The starting design was a 122-residue nanobody (VHH) directed at a PqqD family protein from Eubacteriales; the target sequence may cover only one domain.

Target sequence: MKYKIKEGFVVRTVAAQTVAVPVGKRTTELHGVITLNESGCILWKALEKGMDIEQLTALLVEQYEVEPDQAKKDVENFLESLREQKVLL

Starting nanobody: QVQLVESGGGSAQPGGSLRLSCAVSGSLLGLVAMGWFRQAPGKQRELVARIIASTGETNYADSVKGRFTISRDNGWNTVYLQSNSLKPEDSAVYYCNVIKTDKSGLMEVWYWGQGTQVTVSS

The two are predicted to dock like this:
């Protein structure tokens, strides 16, 4: 199952932190802004294209010295958080 | 999600006081901080006061130190700003702010209220 971020966010990186700001109709679904650390930014950009959990997990494992089970848990938690914020299609 | 509703704004005389309140509803899982920001016309939104959830530490803008006090109830369902010795330069829209980290630790969400106007007469 592939996951994808909805359209309608302006994304900017300032001082090594990435900010995703809802615009248009996303403002009726999210009453705030999302900030992302480096790993979160990697996953966000991958999700703009659409990816499954295995692909997202591989991105974290490839970029960092992290156990695959922990990376998968972080990906699953991240996806759950994005769904809670109504960011995913 | 978290919803924030500010109240307690209004008009004051110089030297007067106002007590701002922010009702916080929704899950507080991952709470990092609660605070108050303000924005005057033509200016950037600026931090006024903040409480760090894990330590209870408070931070204040230099312009309000000794005059404003941030506090909260035991459950973090209400955050207060006691604003004393008000000056015309304190006039602004005051926004409640809640910062939460997510379960993954990869993101934070900054929630904002709609704001409450504070106007101090000159």
């Amino acid at each position: 199952m592939k996951y994808k971020i909805k359209e309608g966010f302006v994304v900017r990186t300032v001082a090594a932190q990435t900010v995703a700001v809802p615009v248009g109709k996303r403002t009726t679904e999210l009453h705030g802004v999302i900030t992302l650390n480096e790993s979160g930014c990697i996953l966000w950009k991958a999700l703009e294209k659409g990816m499954d959990i295995e692909q997202l997990t591989a991105l974290l494992v490839e970029q960092y010295e992290v156990e695959p089970d922990q990376a998968k848990k972080d990906v699953e938690n991240f996806l759950e958080s994005l769904r809670e914020q109504k960011v995913l299609l | 999600q978290v919803q924030l509703v500010e109240s307690g704004g209004g008009s004051a005389q110089p030297g007067g006081s106002l007590r701002l309140s922010c009702a916080v509803s929704g899950s507080l899982l991952g709470l990092v901080a609660m605070g108050w920001f303000r924005q005057a016309p033509g200016k950037q939104r600026e931090l006024v006061a903040r409480i760090i959830a894990s330590t209870g530490e408070t931070n204040y803008a230099d312009s309000v130190k000794g005059r404003f006090t941030i506090s909260r109830d035991n459950g973090w369902n209400t955050v207060y700003l006691q604003s004393n010795s008000l000056k015309p330069e304190d006039s602004a829209v005051y926004y409640c702010n809640v910062i939460k980290t997510d379960k993954s630790g990869l993101m934070e969400v900054w929630y904002w209220g709609q704001g409450t106007q504070v106007t101090v007469s000159s």

All structures and outcomes here are model predictions, and none is an experimental result. Residues are numbered sequentially along each chain, without an antibody numbering scheme.

The nanobody sat on the target mainly through CDR3. Its L106, E108 and W110 paired backbone to backbone with target N37, T35 and V33, running antiparallel along a target strand. Binder residues D102 to S104, L106, M107, V109 and Y111 reached the helix spanning target D74 to Q85, while framework residue Q1 hydrogen-bonded to the backbone of target E29. Each candidate was made from the best design at that point, the current lead, and compared with it.

Candidate 1 changed D to H at position 102 in CDR3, where the aspartate rested against target S81 and hydrogen-bonded to it. Computed binding stayed about level, and the mutation was not kept. The histidine still touched S81 but bonded to target Q85 instead, so one polar contact may simply have replaced another.

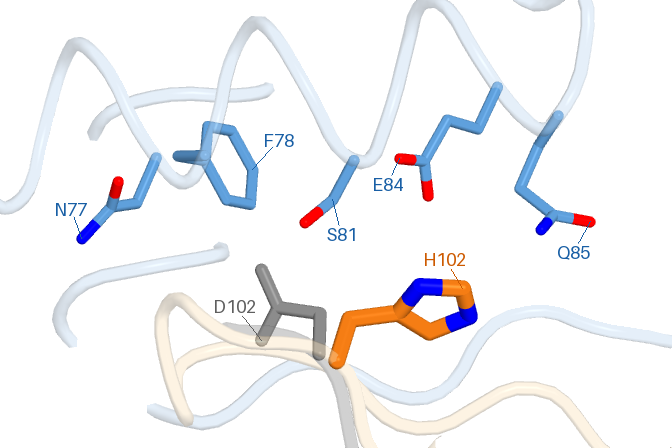
D to H at position 102 near target S81 and Q85, with the old side chain gray, the new one orange and target residues blue, as in all close-ups. Dashes in these pictures mark polar contacts in a single prediction; only those that persist from model to model count as bonds in the text.

Candidate 2 combined E to L at position 108 with V to Y at position 109. The glutamate paired with target T35 through its backbone, and the valine lay against target Q85. The pair scored below the current lead and was dropped. L108 kept the backbone bond, while Y109 touched target I34 and Q85 and bonded to the backbone of S81. These added contacts do not explain the decline, and neither mutation can be singled out.

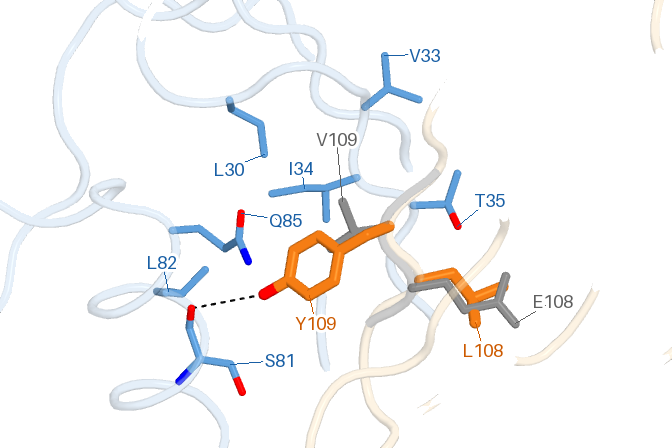
E to L at position 108 and V to Y at position 109, with target V33, I34, T35, S81 and Q85.

Candidate 3 carried L to I at position 106 and W to Y at position 110. The leucine contacted target G40 and F78, the tryptophan covered target V33, and both took part in the backbone pairing. Computed binding went down, so the lead was unchanged. The model could not place this nanobody reliably. Either change might have unsettled the strand pairing.

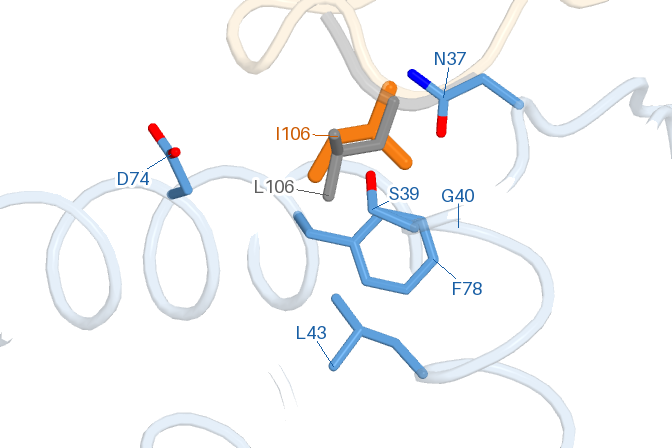
L to I at position 106, with target N37, G40 and F78.

Candidate 4 changed only L to T at position 106, replacing the residue that bonded to the backbone of target N37 and nestled against G40 and F78. It scored far below the current lead and was discarded. Again no dependable binding arrangement emerged. Threonine is shorter, more polar and branched at the beta carbon, so it probably could not fill the leucine's space.

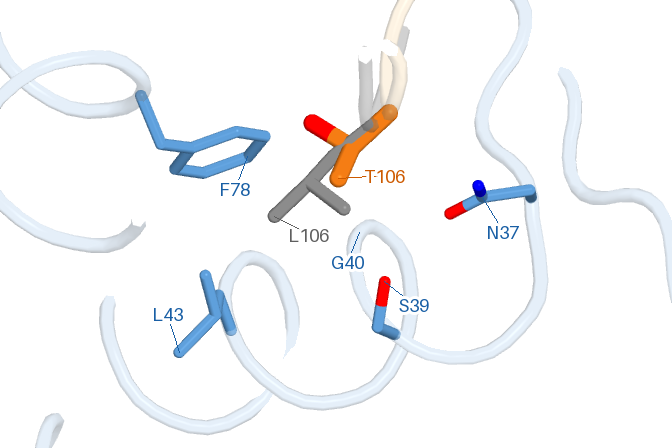
L to T at position 106, with target N37, G40 and F78.

Candidate 5 introduced S to N at position 27, a CDR1 site with no consistent target contact. Computed binding went up, and this became the current lead. The asparagine made no lasting contact either, leaving the gain unexplained by the interface.

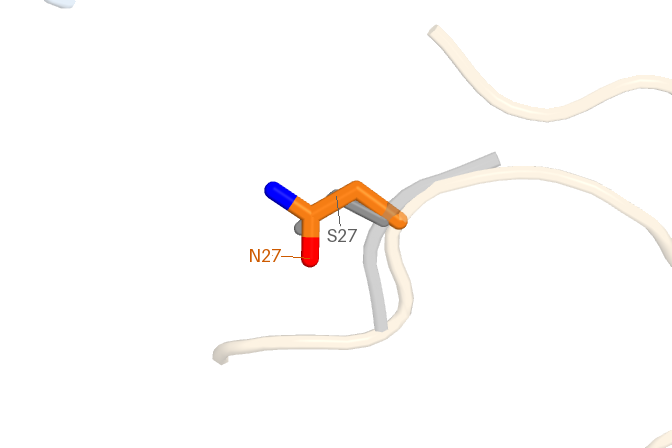
S to N at position 27, with no target residue near enough to draw.

Candidate 6 had L to H at position 106. In the current lead, the leucine touched target S39 as well as G40 and F78. The result scored about even, and leucine stayed. Histidine preserved the backbone bond to target N37, hydrogen-bonded to S39 and lay against G40, L43 and F78. Like leucine, it branches only beyond the beta carbon, which suggests that shape and reach mattered more here than pure hydrophobicity.

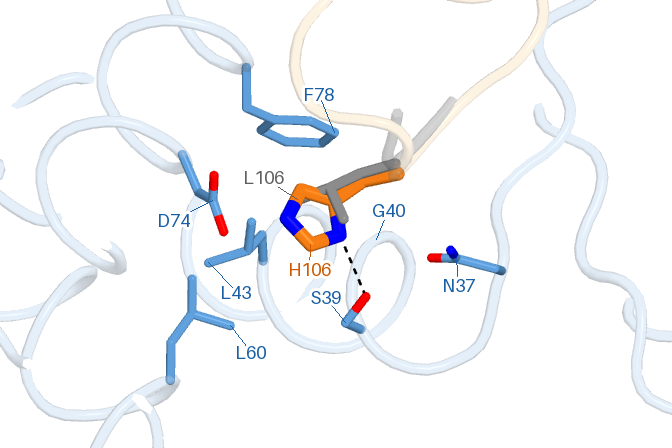
L to H at position 106, with target N37, S39, G40, L43 and F78.

Candidate 7 repeated L to T at position 106, now with binder N27 present, removing the leucine from beside target S39, G40 and F78. Computed binding fell sharply, and the mutation was rejected. The placement was once more uncertain, consistent with threonine being a poor fit in either background.

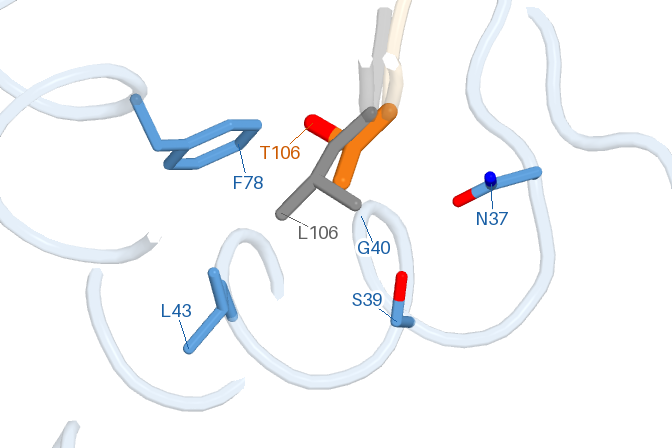
L to T at position 106, with target N37, S39, G40 and F78.

Candidate 8 made the mutation S to E at position 104, where the serine sat against target N77 and F78. It scored below the current lead and was set aside. The glutamate left those residues and ended up next to target D74, another negative charge, and binder D102 lost its hold on target S81. The longer side chain probably fitted poorly against the helix, with repulsion adding to the cost.

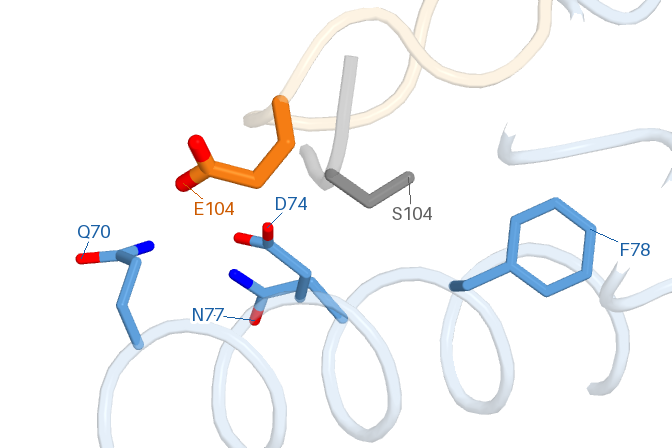
S to E at position 104, with target D74, N77 and F78.

Candidate 9 paired T to S at position 101 with K to N at position 103. The threonine had no regular partner on the target, and the lysine leaned on target N77. Computed binding rose, and both mutations were carried forward. S101 remained off the target, N103 still touched N77, and binder S104 regained contact with target D74. A small adjustment of the loop is plausible, but the credit cannot be divided between the two.

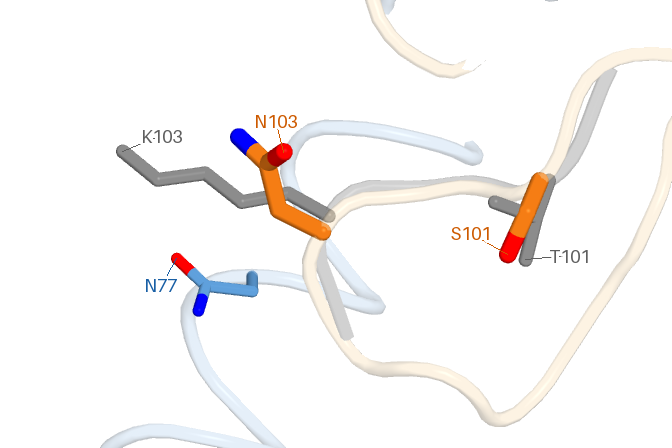
T to S at position 101 and K to N at position 103, with target N77.

Candidate 10 changed S to M at position 104, whose serine now touched target D74, N77 and F78. This scored far below the current lead and was not retained. Methionine touched only D74. Binder D102 came away from target S81 and binder L106 from target G40, although binder K100 gained a salt bridge to target E84. Since an uncharged replacement also failed, lack of room is the likely problem common to methionine and glutamate.

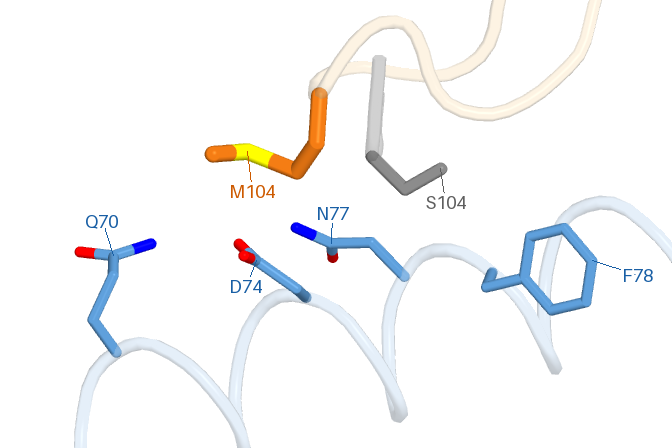
S to M at position 104, with target D74, N77 and F78.

Candidate 11 tested V to L at position 109, the valine beside target Q85. Computed binding went down, and valine was kept. Leucine reached target I34 as well as Q85, but binder S104 lost contact with target D74. Valine favors a strand conformation, and a larger residue may have nudged the paired segment, which would also fit the earlier tyrosine candidate.

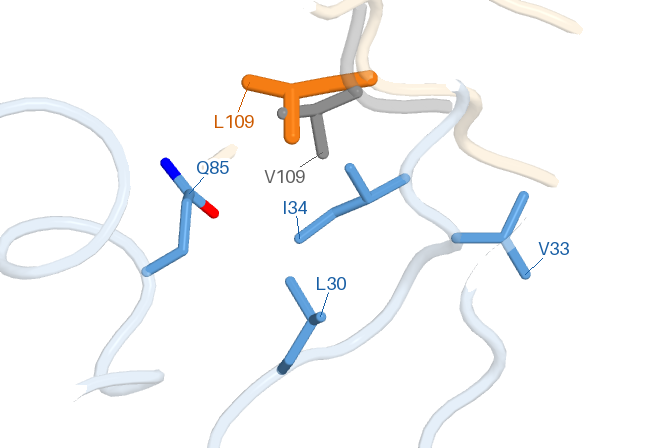
V to L at position 109, with target I34 and Q85.

Candidate 12 brought in K to R at position 100, where the lead's lysine had no stable target contact. It scored above the current lead and replaced it. The arginine formed a salt bridge with target E84, and binder N27 and the backbone of binder Q1 also hydrogen-bonded to that glutamate. Arginine's longer reach and broad guanidinium group probably secured E84 and helped gather these other partners around it.

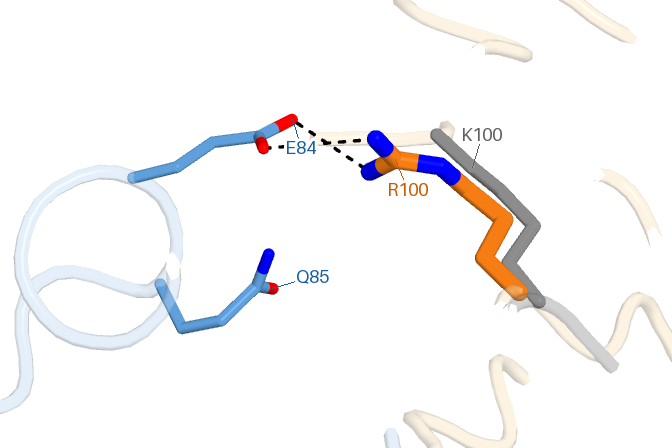
K to R at position 100, with target E84 and Q85.

Candidate 13 changed M to Y at position 107. The methionine lay between target strand and helix, among I34, F78, S81 and L82. Computed binding dropped steeply, and the lead stood. Tyrosine kept those neighbors, added target L36 and bonded to the backbone of S81 and L82, but binder L106 lost target G40. Despite its extra contacts, the rigid ring may have been too bulky for a largely hydrophobic pocket that flexible methionine could adapt to.

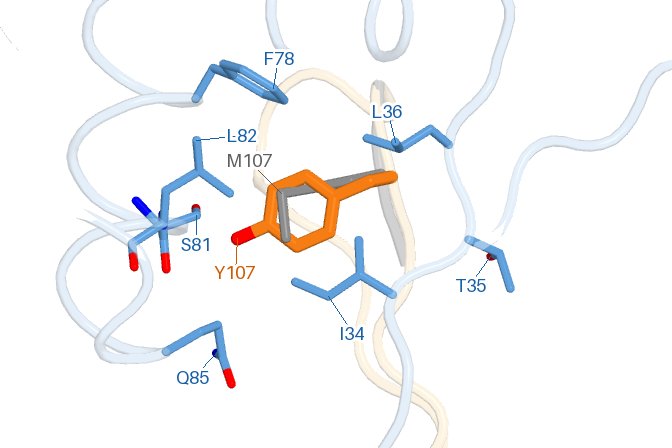
M to Y at position 107, with target I34, L36, F78, S81 and L82.

Candidate 14 carried G to L at position 105, a residue whose backbone bonded to target N37. Computed binding was essentially unchanged, and glycine remained. Leucine made the same bond and nothing more, so its side chain probably pointed away from the target.

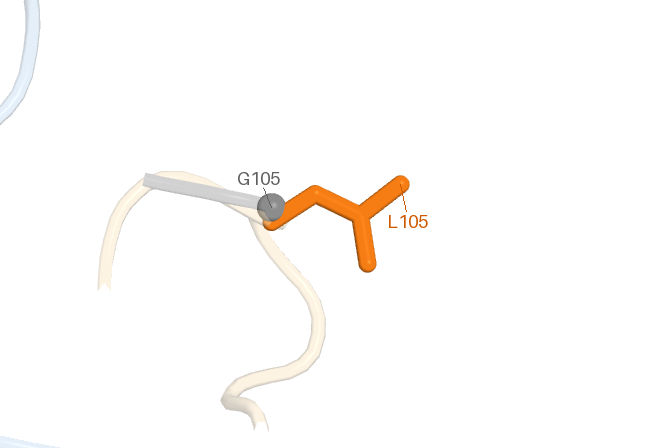
G to L at position 105, with no target residue near enough to draw.

Candidate 15 joined S to T at position 104 with L to V at position 106. The serine contacted target D74, N77 and F78, and the leucine target G40 and F78. Together they scored below the current lead, and neither was kept. T104 only grazed N77. V106 held on to F78 and the backbone pairing but lost G40, and binder G105 no longer bonded to target N37. Beta branching may have suited this tight stretch badly, though the two effects cannot be separated.

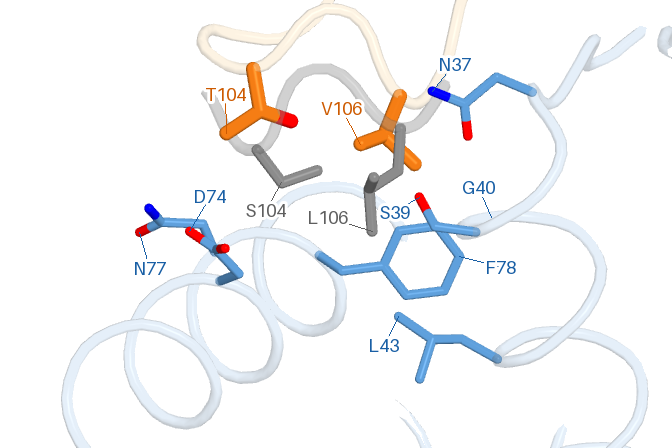
S to T at position 104 and L to V at position 106, with target N37, G40, D74, N77 and F78.

Candidate 16 combined E to A at position 108 and W to N at position 110. These residues paired with the backbone of target T35 and V33, and the tryptophan also lay over V33. Computed binding went down by a large margin, and the pair was abandoned. A108 kept its backbone bond, whereas N110 lost its own and merely brushed target H31 and V33. That points toward the missing tryptophan, although neither mutation was tested alone.

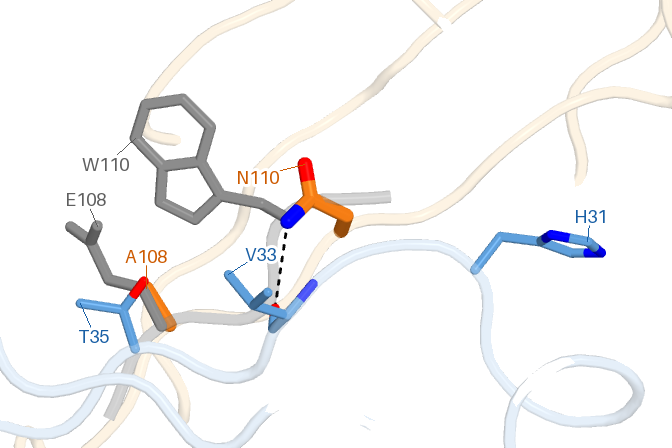
E to A at position 108 and W to N at position 110, with target H31, V33 and T35.

Candidate 17 had G to N at position 30 in CDR1 and N to K at position 103, restoring the original lysine. The glycine was clear of the target, and the asparagine touched target N77. It scored above the current lead and took its place. N30 made no consistent contact, while K103 kept N77 and formed a salt bridge with target E80. Binder S104 also gained hydrogen bonds to target D74 and N77. These polar links plausibly helped, but lysine had been removed in an earlier successful pair, so its value may depend on context, and N30 may have contributed indirectly.

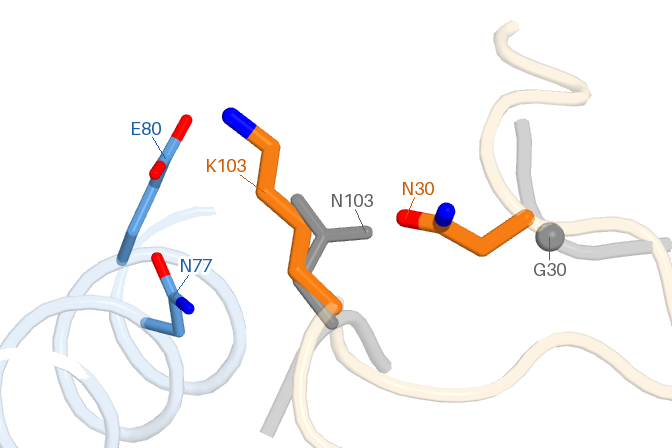
G to N at position 30 and N to K at position 103, with target N77 and E80.

Candidate 18 made two reversions, N to S at position 27 and R to K at position 100. Both outgoing residues engaged target E84, by a hydrogen bond and a salt bridge respectively. It scored far below the current lead, which was retained. Neither replacement held on to the target. Binder Q1 also lost its bonds to target E84 and Q85, and binder K103 its salt bridge to target E80. As N27 and R100 had each helped when introduced alone, dismantling the network around E84 is the likely cause.

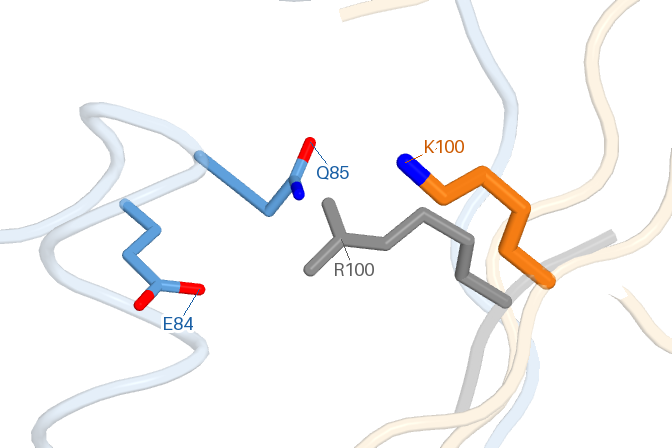
R to K at position 100, with target E84 and Q85.

Candidate 19 changed E to T at position 57, a CDR2 residue with no sustained target contact. Computed binding held steady, and the mutation was not adopted. Threonine made no contact either, as expected for a position away from the interface.

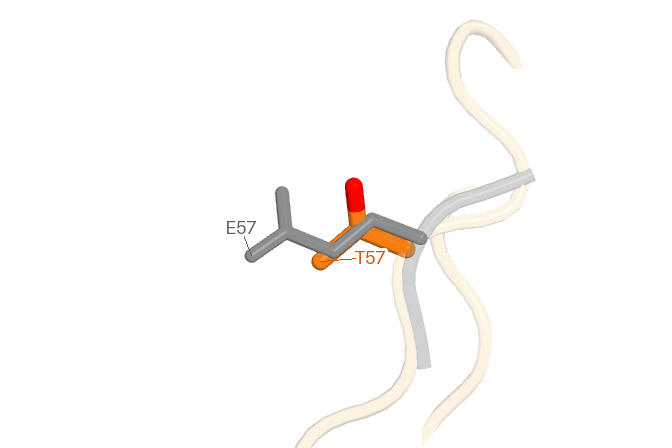
E to T at position 57, with no target residue near enough to draw.

The best design overall was candidate 17, which scored far above the start and had a confidently predicted interface. It carried S to N at position 27, G to N at position 30, K to R at position 100 and T to S at position 101.

Final nanobody: QVQLVESGGGSAQPGGSLRLSCAVSGNLLNLVAMGWFRQAPGKQRELVARIIASTGETNYADSVKGRFTISRDNGWNTVYLQSNSLKPEDSAVYYCNVIRSDKSGLMEVWYWGQGTQVTVSS

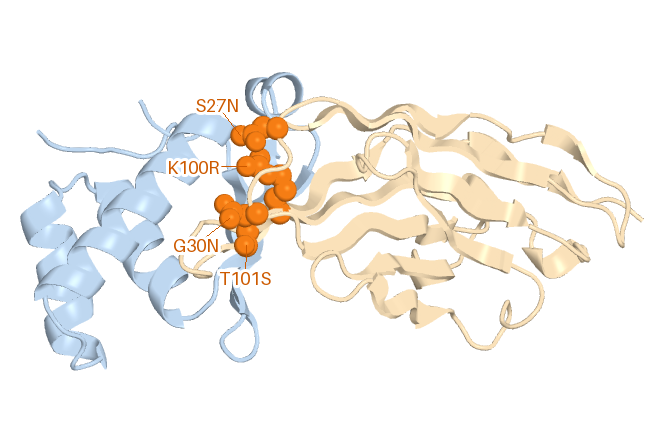
The final complex, with the target pale blue, the binder pale orange and side chains that differ from the start as orange spheres.

Against this target, the predictions favored a CDR3 that pairs as a strand, with binder positions 106, 108, 110 and 112 bonding to the backbone of target N37, T35, V33 and H31. They favored a small serine at binder position 104, leucine or histidine at 106 against target G40 and F78, flexible methionine at 107 among target I34, F78 and L82, and compact valine at 109. Tryptophan at 110 appeared worth keeping, though it was only changed in pairs. On the acidic face of the target helix, they favored binder R100 and N27 meeting target E84 and, less certainly, binder K103 meeting target E80.

The predictions argued against long or acidic residues at binder position 104, threonine and probably other beta-branched residues at 106, tyrosine at 107 and larger side chains at 109. The single replacements tried at 57, 102 and 105 made little difference. Added bulk in the closely fitted stretch often made new contacts yet lowered computed binding, while the clearest explained gain came from a complementary charge at its edge.